A phenylalanine in a loop of Pigmentiphaga cytochrome c, surrounded by glycines, alanines and prolines, is the landmark of the site that this 69-residue minibinder covers. All structures and binding effects described here are computed, and none is measured.

Target: MMFKPLIALFALAIPYAAQAQESGASLYQKNCLACHQAKGQGIPGAFPALAGSAFVAGDRTELLATILKGRGGMPAFAGSMNDEQIAAVATYLRDDWNGKAGPVQSAQVAAVRKGGNAVQYSQSQARPNN

Starting binder: ENKYVKKLANSFKKMAEYRGYNPKVDYLLYKKDGKYYLIIFLYIDGKVYYYVFEAEELPFLTLIEEKEQ

Computed backbone of the complex, before any changes:
């Protein structure tokens, strides 16, 4: 007597390695909110606003250098946040509170961390001449 | 345990120094009804500025009051 193979339909829950990618909003709450407050309004006379800020909406290199190195009473984040985390926070500040000023990429953070510039090409421009 | 409070207090002091003042800083932290309350006292040129924060958990300090004396 030959045994027939039984096809068992195993409804197997595939184990998900749920990787919690921290959002820019969550990183802001943990690292920035106490000084710059829940809506980025800052504390007048103590800590500047990040909402409606021409500095935040402006040059990515200057924004990223400030986050990485600190300024005055703002601590440096180069040692406590990686490039992806800093990019997420910077994007959150620019998009949610500054008229969608444009995202920050982790490669731009990496460049500024090494003392370079945050370079981005506009889609409306022809390829640049080197 | 007060590392977040000390960092915030130091940031107030350092920002005032950055602006050219010679500040002193002190703070009071207490818990009431399951919430943390933090008062930062900032002393500049004989005046006292104070800032009251509230949080359910310490890194999430939200300013609820500020006053000059």
């Amino acid at each position: 007597m030959m045994f027939k193979p039984l096809i068992a339909l195993f409804a197997l829950a595939i184990p998900y390695a749920a990787q919690a990618q921290e959002s820019g909003a969550s990183l802001y709450q943990k690292n920035c909110l106490a000084c710059h407050q829940a809506k980025g309004q800052g504390i007048p006379g103590a800590f500047p606003a990040l909402a409606g800020s021409a500095f935040v909406a402006g040059d990515r290199t200057e924004l990223l250098a400030t986050i990485l190195k600190g300024r005055g009473g703002m601590p440096a984040f180069a040692g406590s946040m990686n490039d992806e985390q800093i990019a997420a926070v910077a994007t959150y500040l620019r998009d949610d509170w500054n008229g969608k000023a444009g995202p920050v990429q982790s490669a731009q953070v990496a460049a500024v961390r090494k003392g370079g510039n945050a370079v981005q090409y506009s889609q409306s421009q022809a390829r640049p001449n080197n | 345990e007060n590392k977040y409070v000390k960092k915030l207090a130091n940031s107030f002091k350092k920002m005032a120094e950055y602006r050219g003042y010679n500040p002193k800083v002190d703070y009071l932290l207490y818990k009431k009804d399951g919430k943390y309350y933090l008062i930062i006292f900032l002393y500049i040129d004989g005046k006292v500025y104070y800032y009251v924060f509230e949080a359910e958990e310490l890194p999430f300090l939200t300013l609820i009051e500020e006053k000059e004396q």

That landmark is target Phe47, and the binder's first helix meets it with Leu8, Ser11, Phe12 and Met15. Farther along the helix, Arg19 hydrogen-bonds to the backbone of target Gly45 and Ala46. From the binder's strands, Tyr51, Phe53 and Leu63 gather around target Ile43.

## Mutant 1

Asp26 to Glu with Glu66 to Tyr is predicted to improve binding, and this becomes the current lead. On strand 4, Glu66 only grazes target Ile43 and Pro44, whereas the tyrosine rests against Pro44. Aromatic rings pair well with proline, which may explain the gain, since position 26 on strand 1 makes no steady target contact either way.

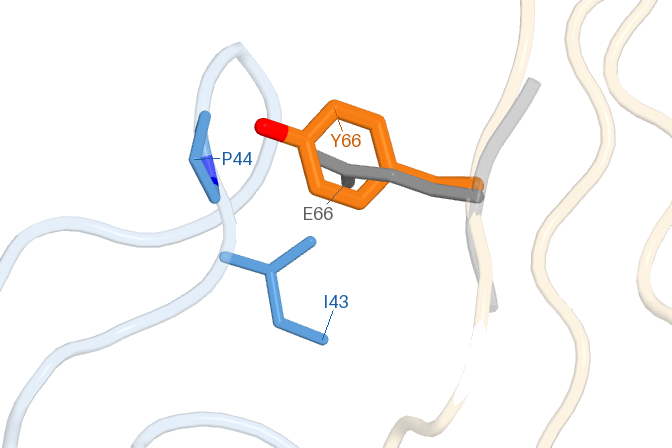
Glu66 to Tyr, with the old side chain gray, the new one orange, and target Ile43 and Pro44 blue. The close-ups each come from a single predicted structure, whose polar contacts are dashed; a bond that most other predictions lack is treated as absent in the text.

## Mutant 2

With Ser11 to Asn, Phe12 to Asn, Thr62 to Ile and Leu63 to Lys, predicted binding is much weaker. No reliable pose emerges. In the current lead, Phe12 covers target Ala46 and Phe47, and Leu63 covers target Ile43, so polar replacements plausibly spoil both nonpolar patches.

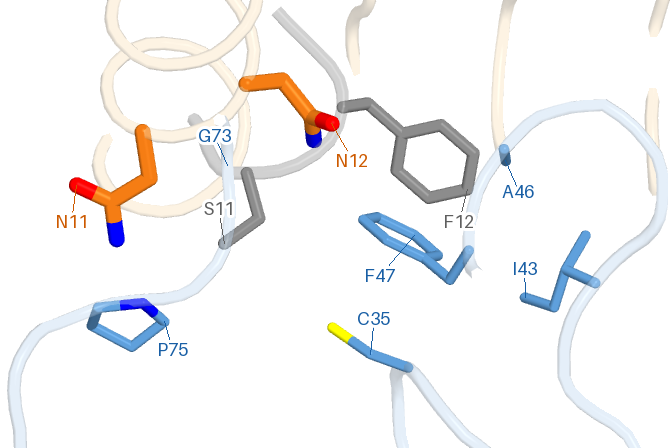
Ser11 to Asn and Phe12 to Asn, overlaid on the earlier pose near target Ala46, Phe47 and Gly73.

## Mutant 3

Met15 to Glu with Lys35 to Tyr comes out ahead in the prediction, and both are carried forward. Glu15 still leans on target Phe47 and adds a hydrogen bond to the Gly73 backbone, while binder Ser11 settles against that glycine. Glycine leaves its backbone accessible to polar partners, making this the likelier source of the gain. Position 35, on strand 2, has no lasting target contact.

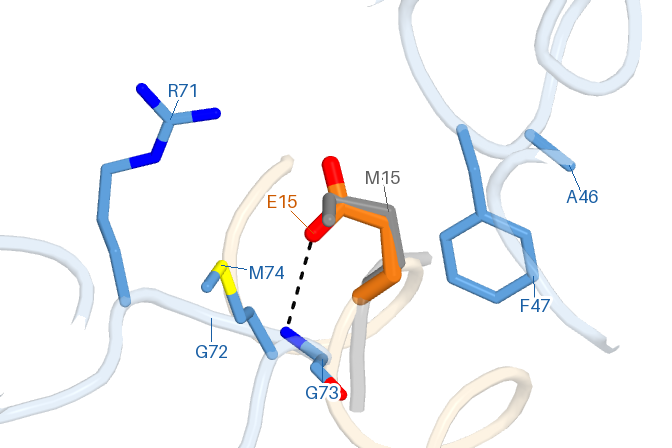
Met15 to Glu beside target Phe47 and Gly73.

## Mutant 4

The predicted effect of Phe12 to Tyr, Glu15 to Lys, Arg19 to Leu and Leu61 to Phe is strongly negative. The binder cannot be placed with confidence. Reversing the charge at 15 and removing the hydrogen-bond donors at 19 could loosen the helix from the target loops, though no single mutation is isolated.

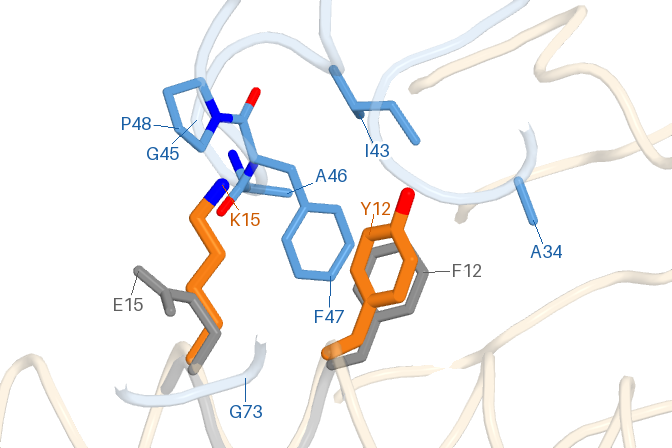
Glu15 to Lys and Phe12 to Tyr, overlaid on the earlier pose near target Ala46, Phe47 and Gly73.

## Mutant 5

Phe12 to Lys with Arg19 to Leu is predicted to impair binding severely. Again the pose is uncertain. Lysine would bring a charge against target Phe47, and a leucine side chain cannot replace arginine's bonds to the target backbone.

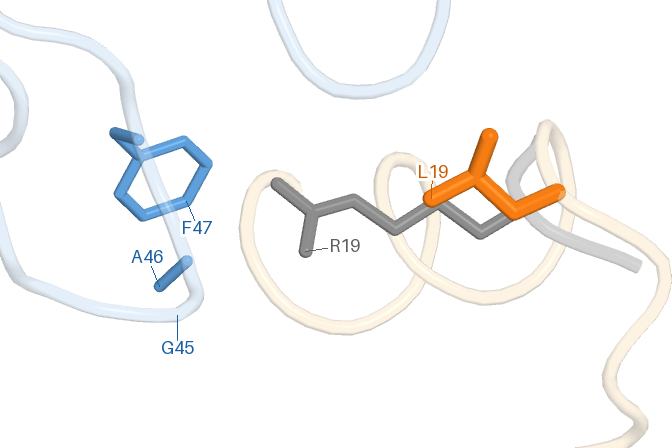
Arg19 to Leu, overlaid on the earlier pose near target Gly45, Ala46 and Phe47.

## Mutant 6

Lys14 to Glu with Tyr66 to Phe leaves predicted binding about the same, so the current lead stays. Helix position 14 only skims target Gly72 and Gly73 with either charge. Phe66 touches target Pro44 more lightly than tyrosine does, at no evident cost.

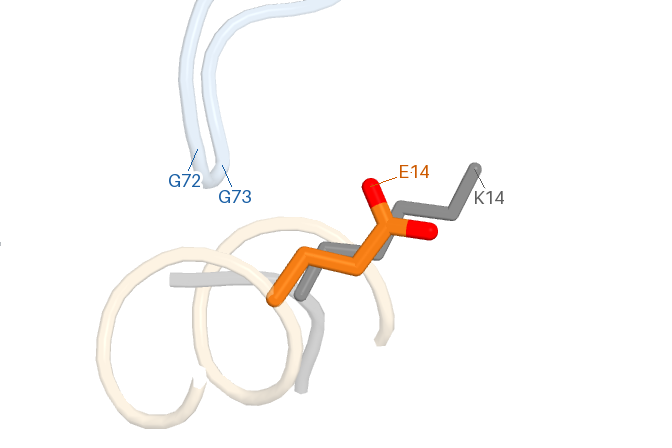
Lys14 to Glu beside target Gly72 and Gly73.

## Mutant 7

The mutant carrying Ser11 to Ile and Lys14 to Arg is predicted to bind far worse. Ile11 reaches target Cys35 and Pro75 but gives up serine's bond to the Gly73 backbone, and binder Leu61 loses its backbone bond to target Gln37. Arg14 stays peripheral, so the suspect is bulk at 11, which may shift the binder's seating.

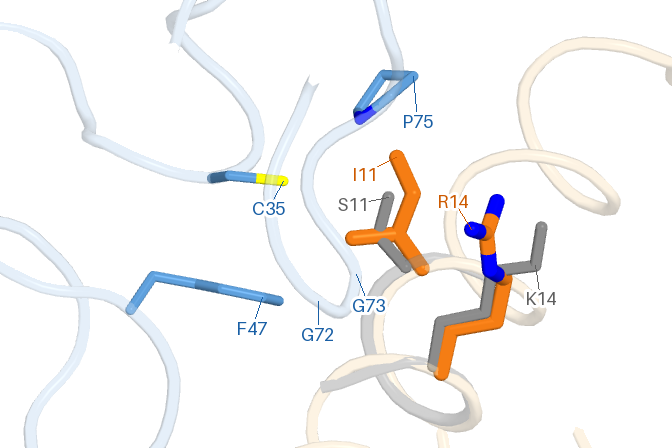
Ser11 to Ile and Lys14 to Arg near target Cys35, Phe47, Gly73 and Pro75.

## Mutant 8

Val48 to Lys with Phe60 to Gln comes out level in the prediction and is not kept. In a binder loop, Gln60 retains phenylalanine's contact with target Gln29 but lets go of Lys30, suggesting that the ring is dispensable. Position 48, on strand 3, remains outside the interface.

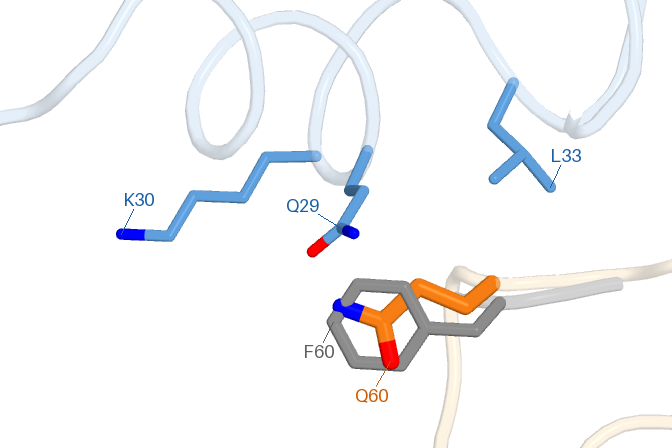
Phe60 to Gln beside target Gln29, Lys30 and Leu33.

## Mutant 9

With Ser11 to Asn, Leu42 to Met, Phe60 to Met and Tyr66 to Phe, predicted binding is weaker. Asn11 lies against target Phe47 and Gly73 without serine's hydrogen bond. Met42 makes no steady contact, while Met60 and Phe66 loosen contacts that seemed expendable earlier, which points tentatively to position 11.

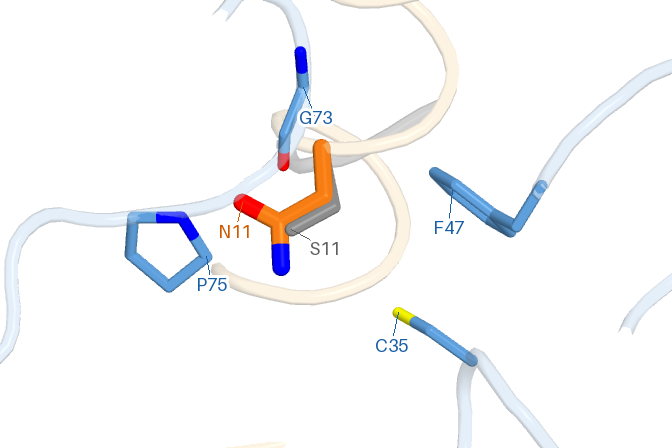
Ser11 to Asn among target Cys35, Phe47, Gly73 and Pro75.

## Mutant 10

Lys7 to Arg, Ser11 to Gly, Tyr50 to Glu and Phe60 to Met together have a positive predicted effect, and all four enter the current lead. Where Lys7 has no steady partner, Arg7 hydrogen-bonds to target Asn31 and lies against Pro75. Gly11 makes little contact but may let the helix sit closer, as binder Leu8 now reaches target Cys35.

Glu50 stays outside the interface, and Met60 holds target Gln29. The gain comes despite lost packing between Glu15 and target Phe47, and between Tyr66 and target Pro44.

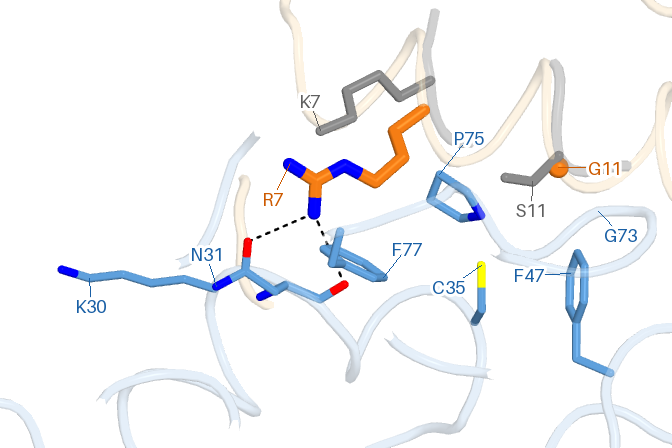
Ser11 to Gly and Lys7 to Arg near target Asn31, Phe47, Gly73 and Pro75.

## Mutant 11

Arg7 to Asn with Arg19 to Met comes out far behind in the prediction. The shorter Asn7 loses target Asn31 and Pro75, and Met19 merely brushes target Gly45, without the backbone bonds. Arginine's long reach and hydrogen-bonding tip probably matter at one or both positions.

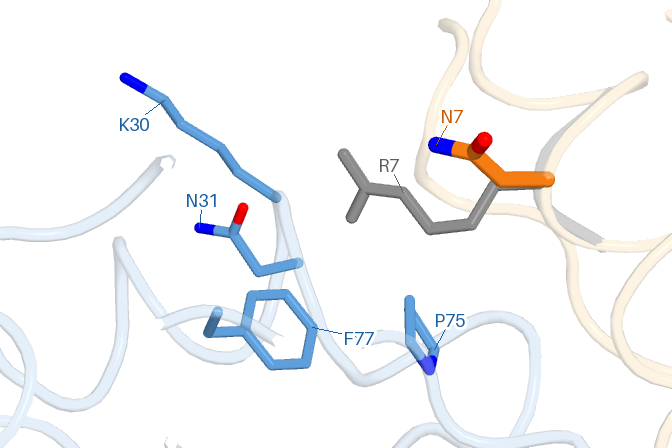
Arg7 to Asn beside target Asn31 and Pro75.

## Mutant 12

Glu15 to Pro with Arg19 to Phe is predicted to impair binding greatly, and yields no trustworthy pose. Neither new side chain can supply the hydrogen bonds to target Gly73, Gly45 and Ala46, and proline may also distort the helix.

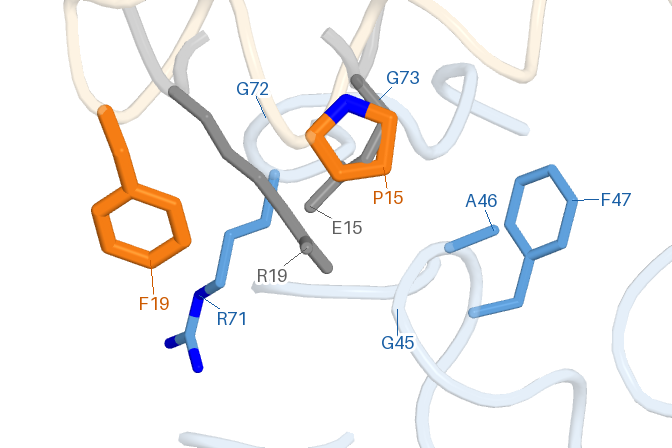
Glu15 to Pro and Arg19 to Phe near target Gly45, Ala46 and Gly73.

## Mutant 13

After Phe53 to Tyr and Pro59 to Asn, predicted binding is much weaker. Tyr53 leaves target Ile43 to bond with the Ala34 backbone, Asn59 loses proline's packing against target Lys30, and Leu61 no longer bonds to target Gln37. The added hydroxyl may redirect the ring, or the binder loop may need proline's stiffness.

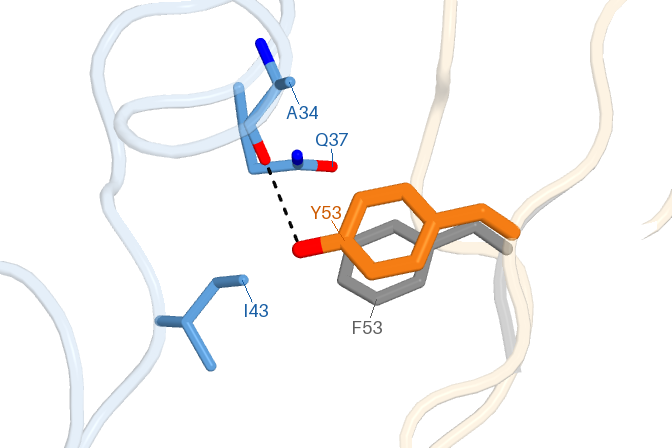
Phe53 to Tyr among target Ala34, Gln37 and Ile43.

## Mutant 14

Tyr4 to Leu with Gly11 to Ile has a large negative predicted effect. Leu4 loses a faint touch on target Lys30. Ile11 contacts target Cys35, Phe47, Gly73 and Pro75, but binder Arg7 loses Pro75 and Leu8 loses Cys35. Despite added packing elsewhere, isoleucine appears to crowd out its neighbours.

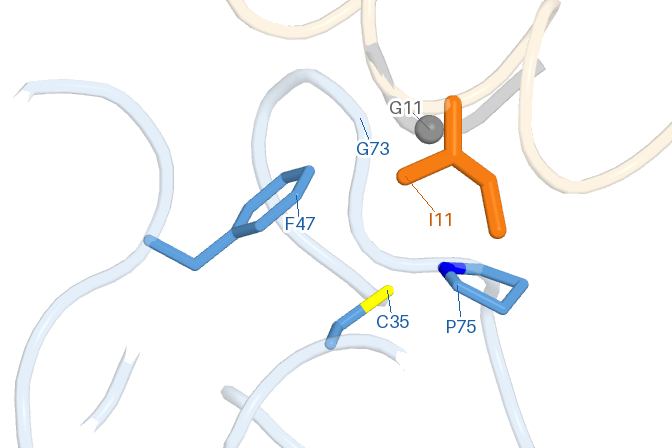
Gly11 to Ile among target Cys35, Phe47, Gly73 and Pro75.

## Mutant 15

Tyr18 to Trp with Pro59 to Val is roughly neutral in the prediction, and the current lead stands. On the helix, Trp18 still covers target Arg71 and Gly72 but lacks tyrosine's hydrogen bond to Arg71. Val59 meets target Gln29 as well as Lys30. Either that bond contributes little or new packing offsets its loss.

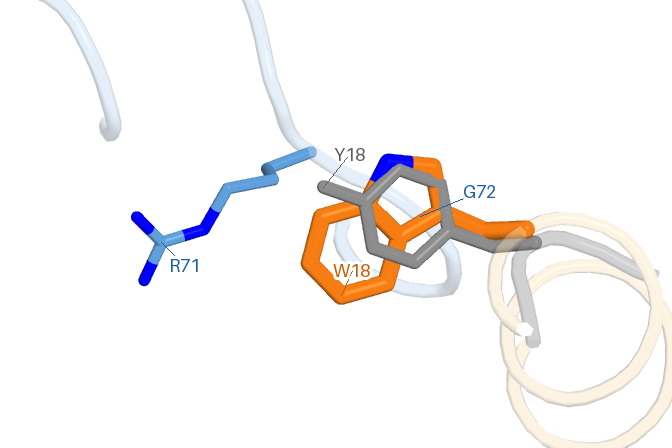
Tyr18 to Trp beside target Arg71 and Gly72.

## Mutant 16

With Phe12 to Ala and Arg19 to Gln, the mutant is predicted to bind far worse. Ala12 keeps target Phe47 but loses Ala46. Gln19, although polar, makes neither of arginine's backbone bonds, perhaps because it is too short.

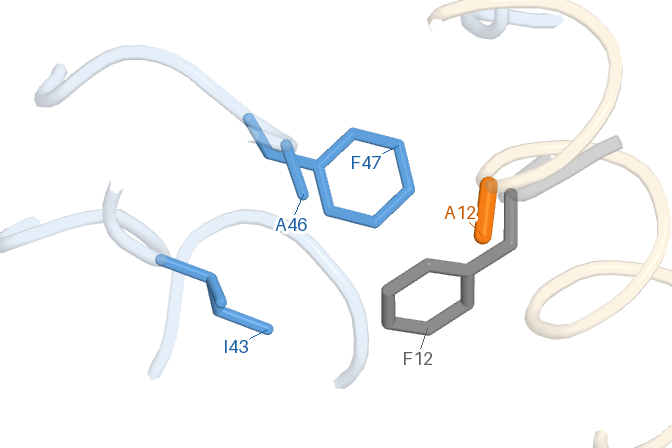
Phe12 to Ala beside target Ile43, Ala46 and Phe47.

## Mutant 17

Phe12 to Ser, Glu15 to Asn, Pro59 to Ser and Leu63 to Tyr together come out far behind in the prediction. Ser12 loses its packing against target Ala46, Arg19 loses its bond to that residue, and Ser59 releases target Lys30. Asn15 gains a bond to the Ala46 backbone and Tyr63 adds packing against target Gln37, but these apparently cannot compensate.

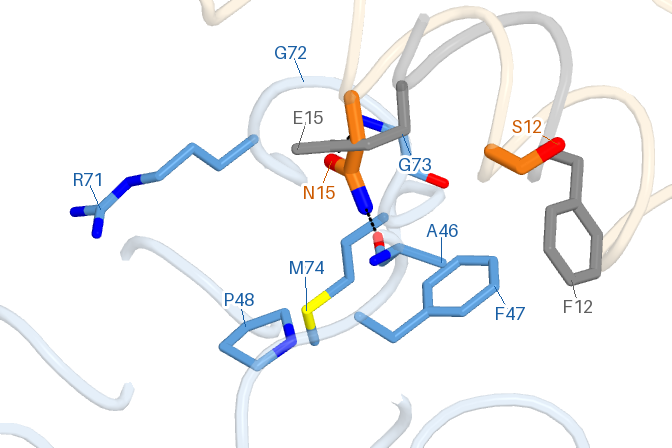
Glu15 to Asn and Phe12 to Ser near target Ala46, Phe47 and Gly73.

## What the predictions favor

The best design is mutant 10, with a confidently modelled interface and much stronger predicted binding than the start. It carries Arg7, Gly11, Glu15, Glu26, Tyr35, Glu50, Met60 and Tyr66.

Final binder: ENKYVKRLANGFKKEAEYRGYNPKVEYLLYKKDGYYYLIIFLYIDGKVYEYVFEAEELPMLTLIEYKEQ

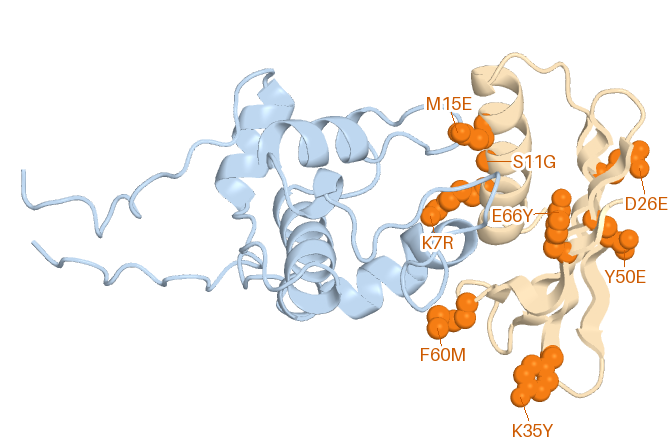
The final complex, with the target pale blue, the binder pale orange, and side chains that differ from the start as orange spheres.

The predictions favor a helix with a nonpolar centre and long polar side chains around it. Binder Leu8 meets target Ala34 and Cys35, Phe12 covers target Ala46 and Phe47, and position 11 stays tiny. Arg7 bonds to target Asn31, while Glu15 and Arg19 bond to the backbone of the target loops. Beside the helix, Tyr51, Phe53 and Leu63 enclose target Ile43, and the backbones of Leu61 and Leu63 hold target Gln37.

Binder positions 14, 18, 60 and 66 appear to tolerate some variation. Because the mutations come in groups, individual effects remain inferences, but the predictions disfavor bulk at 11, small or polar residues at 12, replacing Arg19, and tyrosine at 53 paired with asparagine at 59.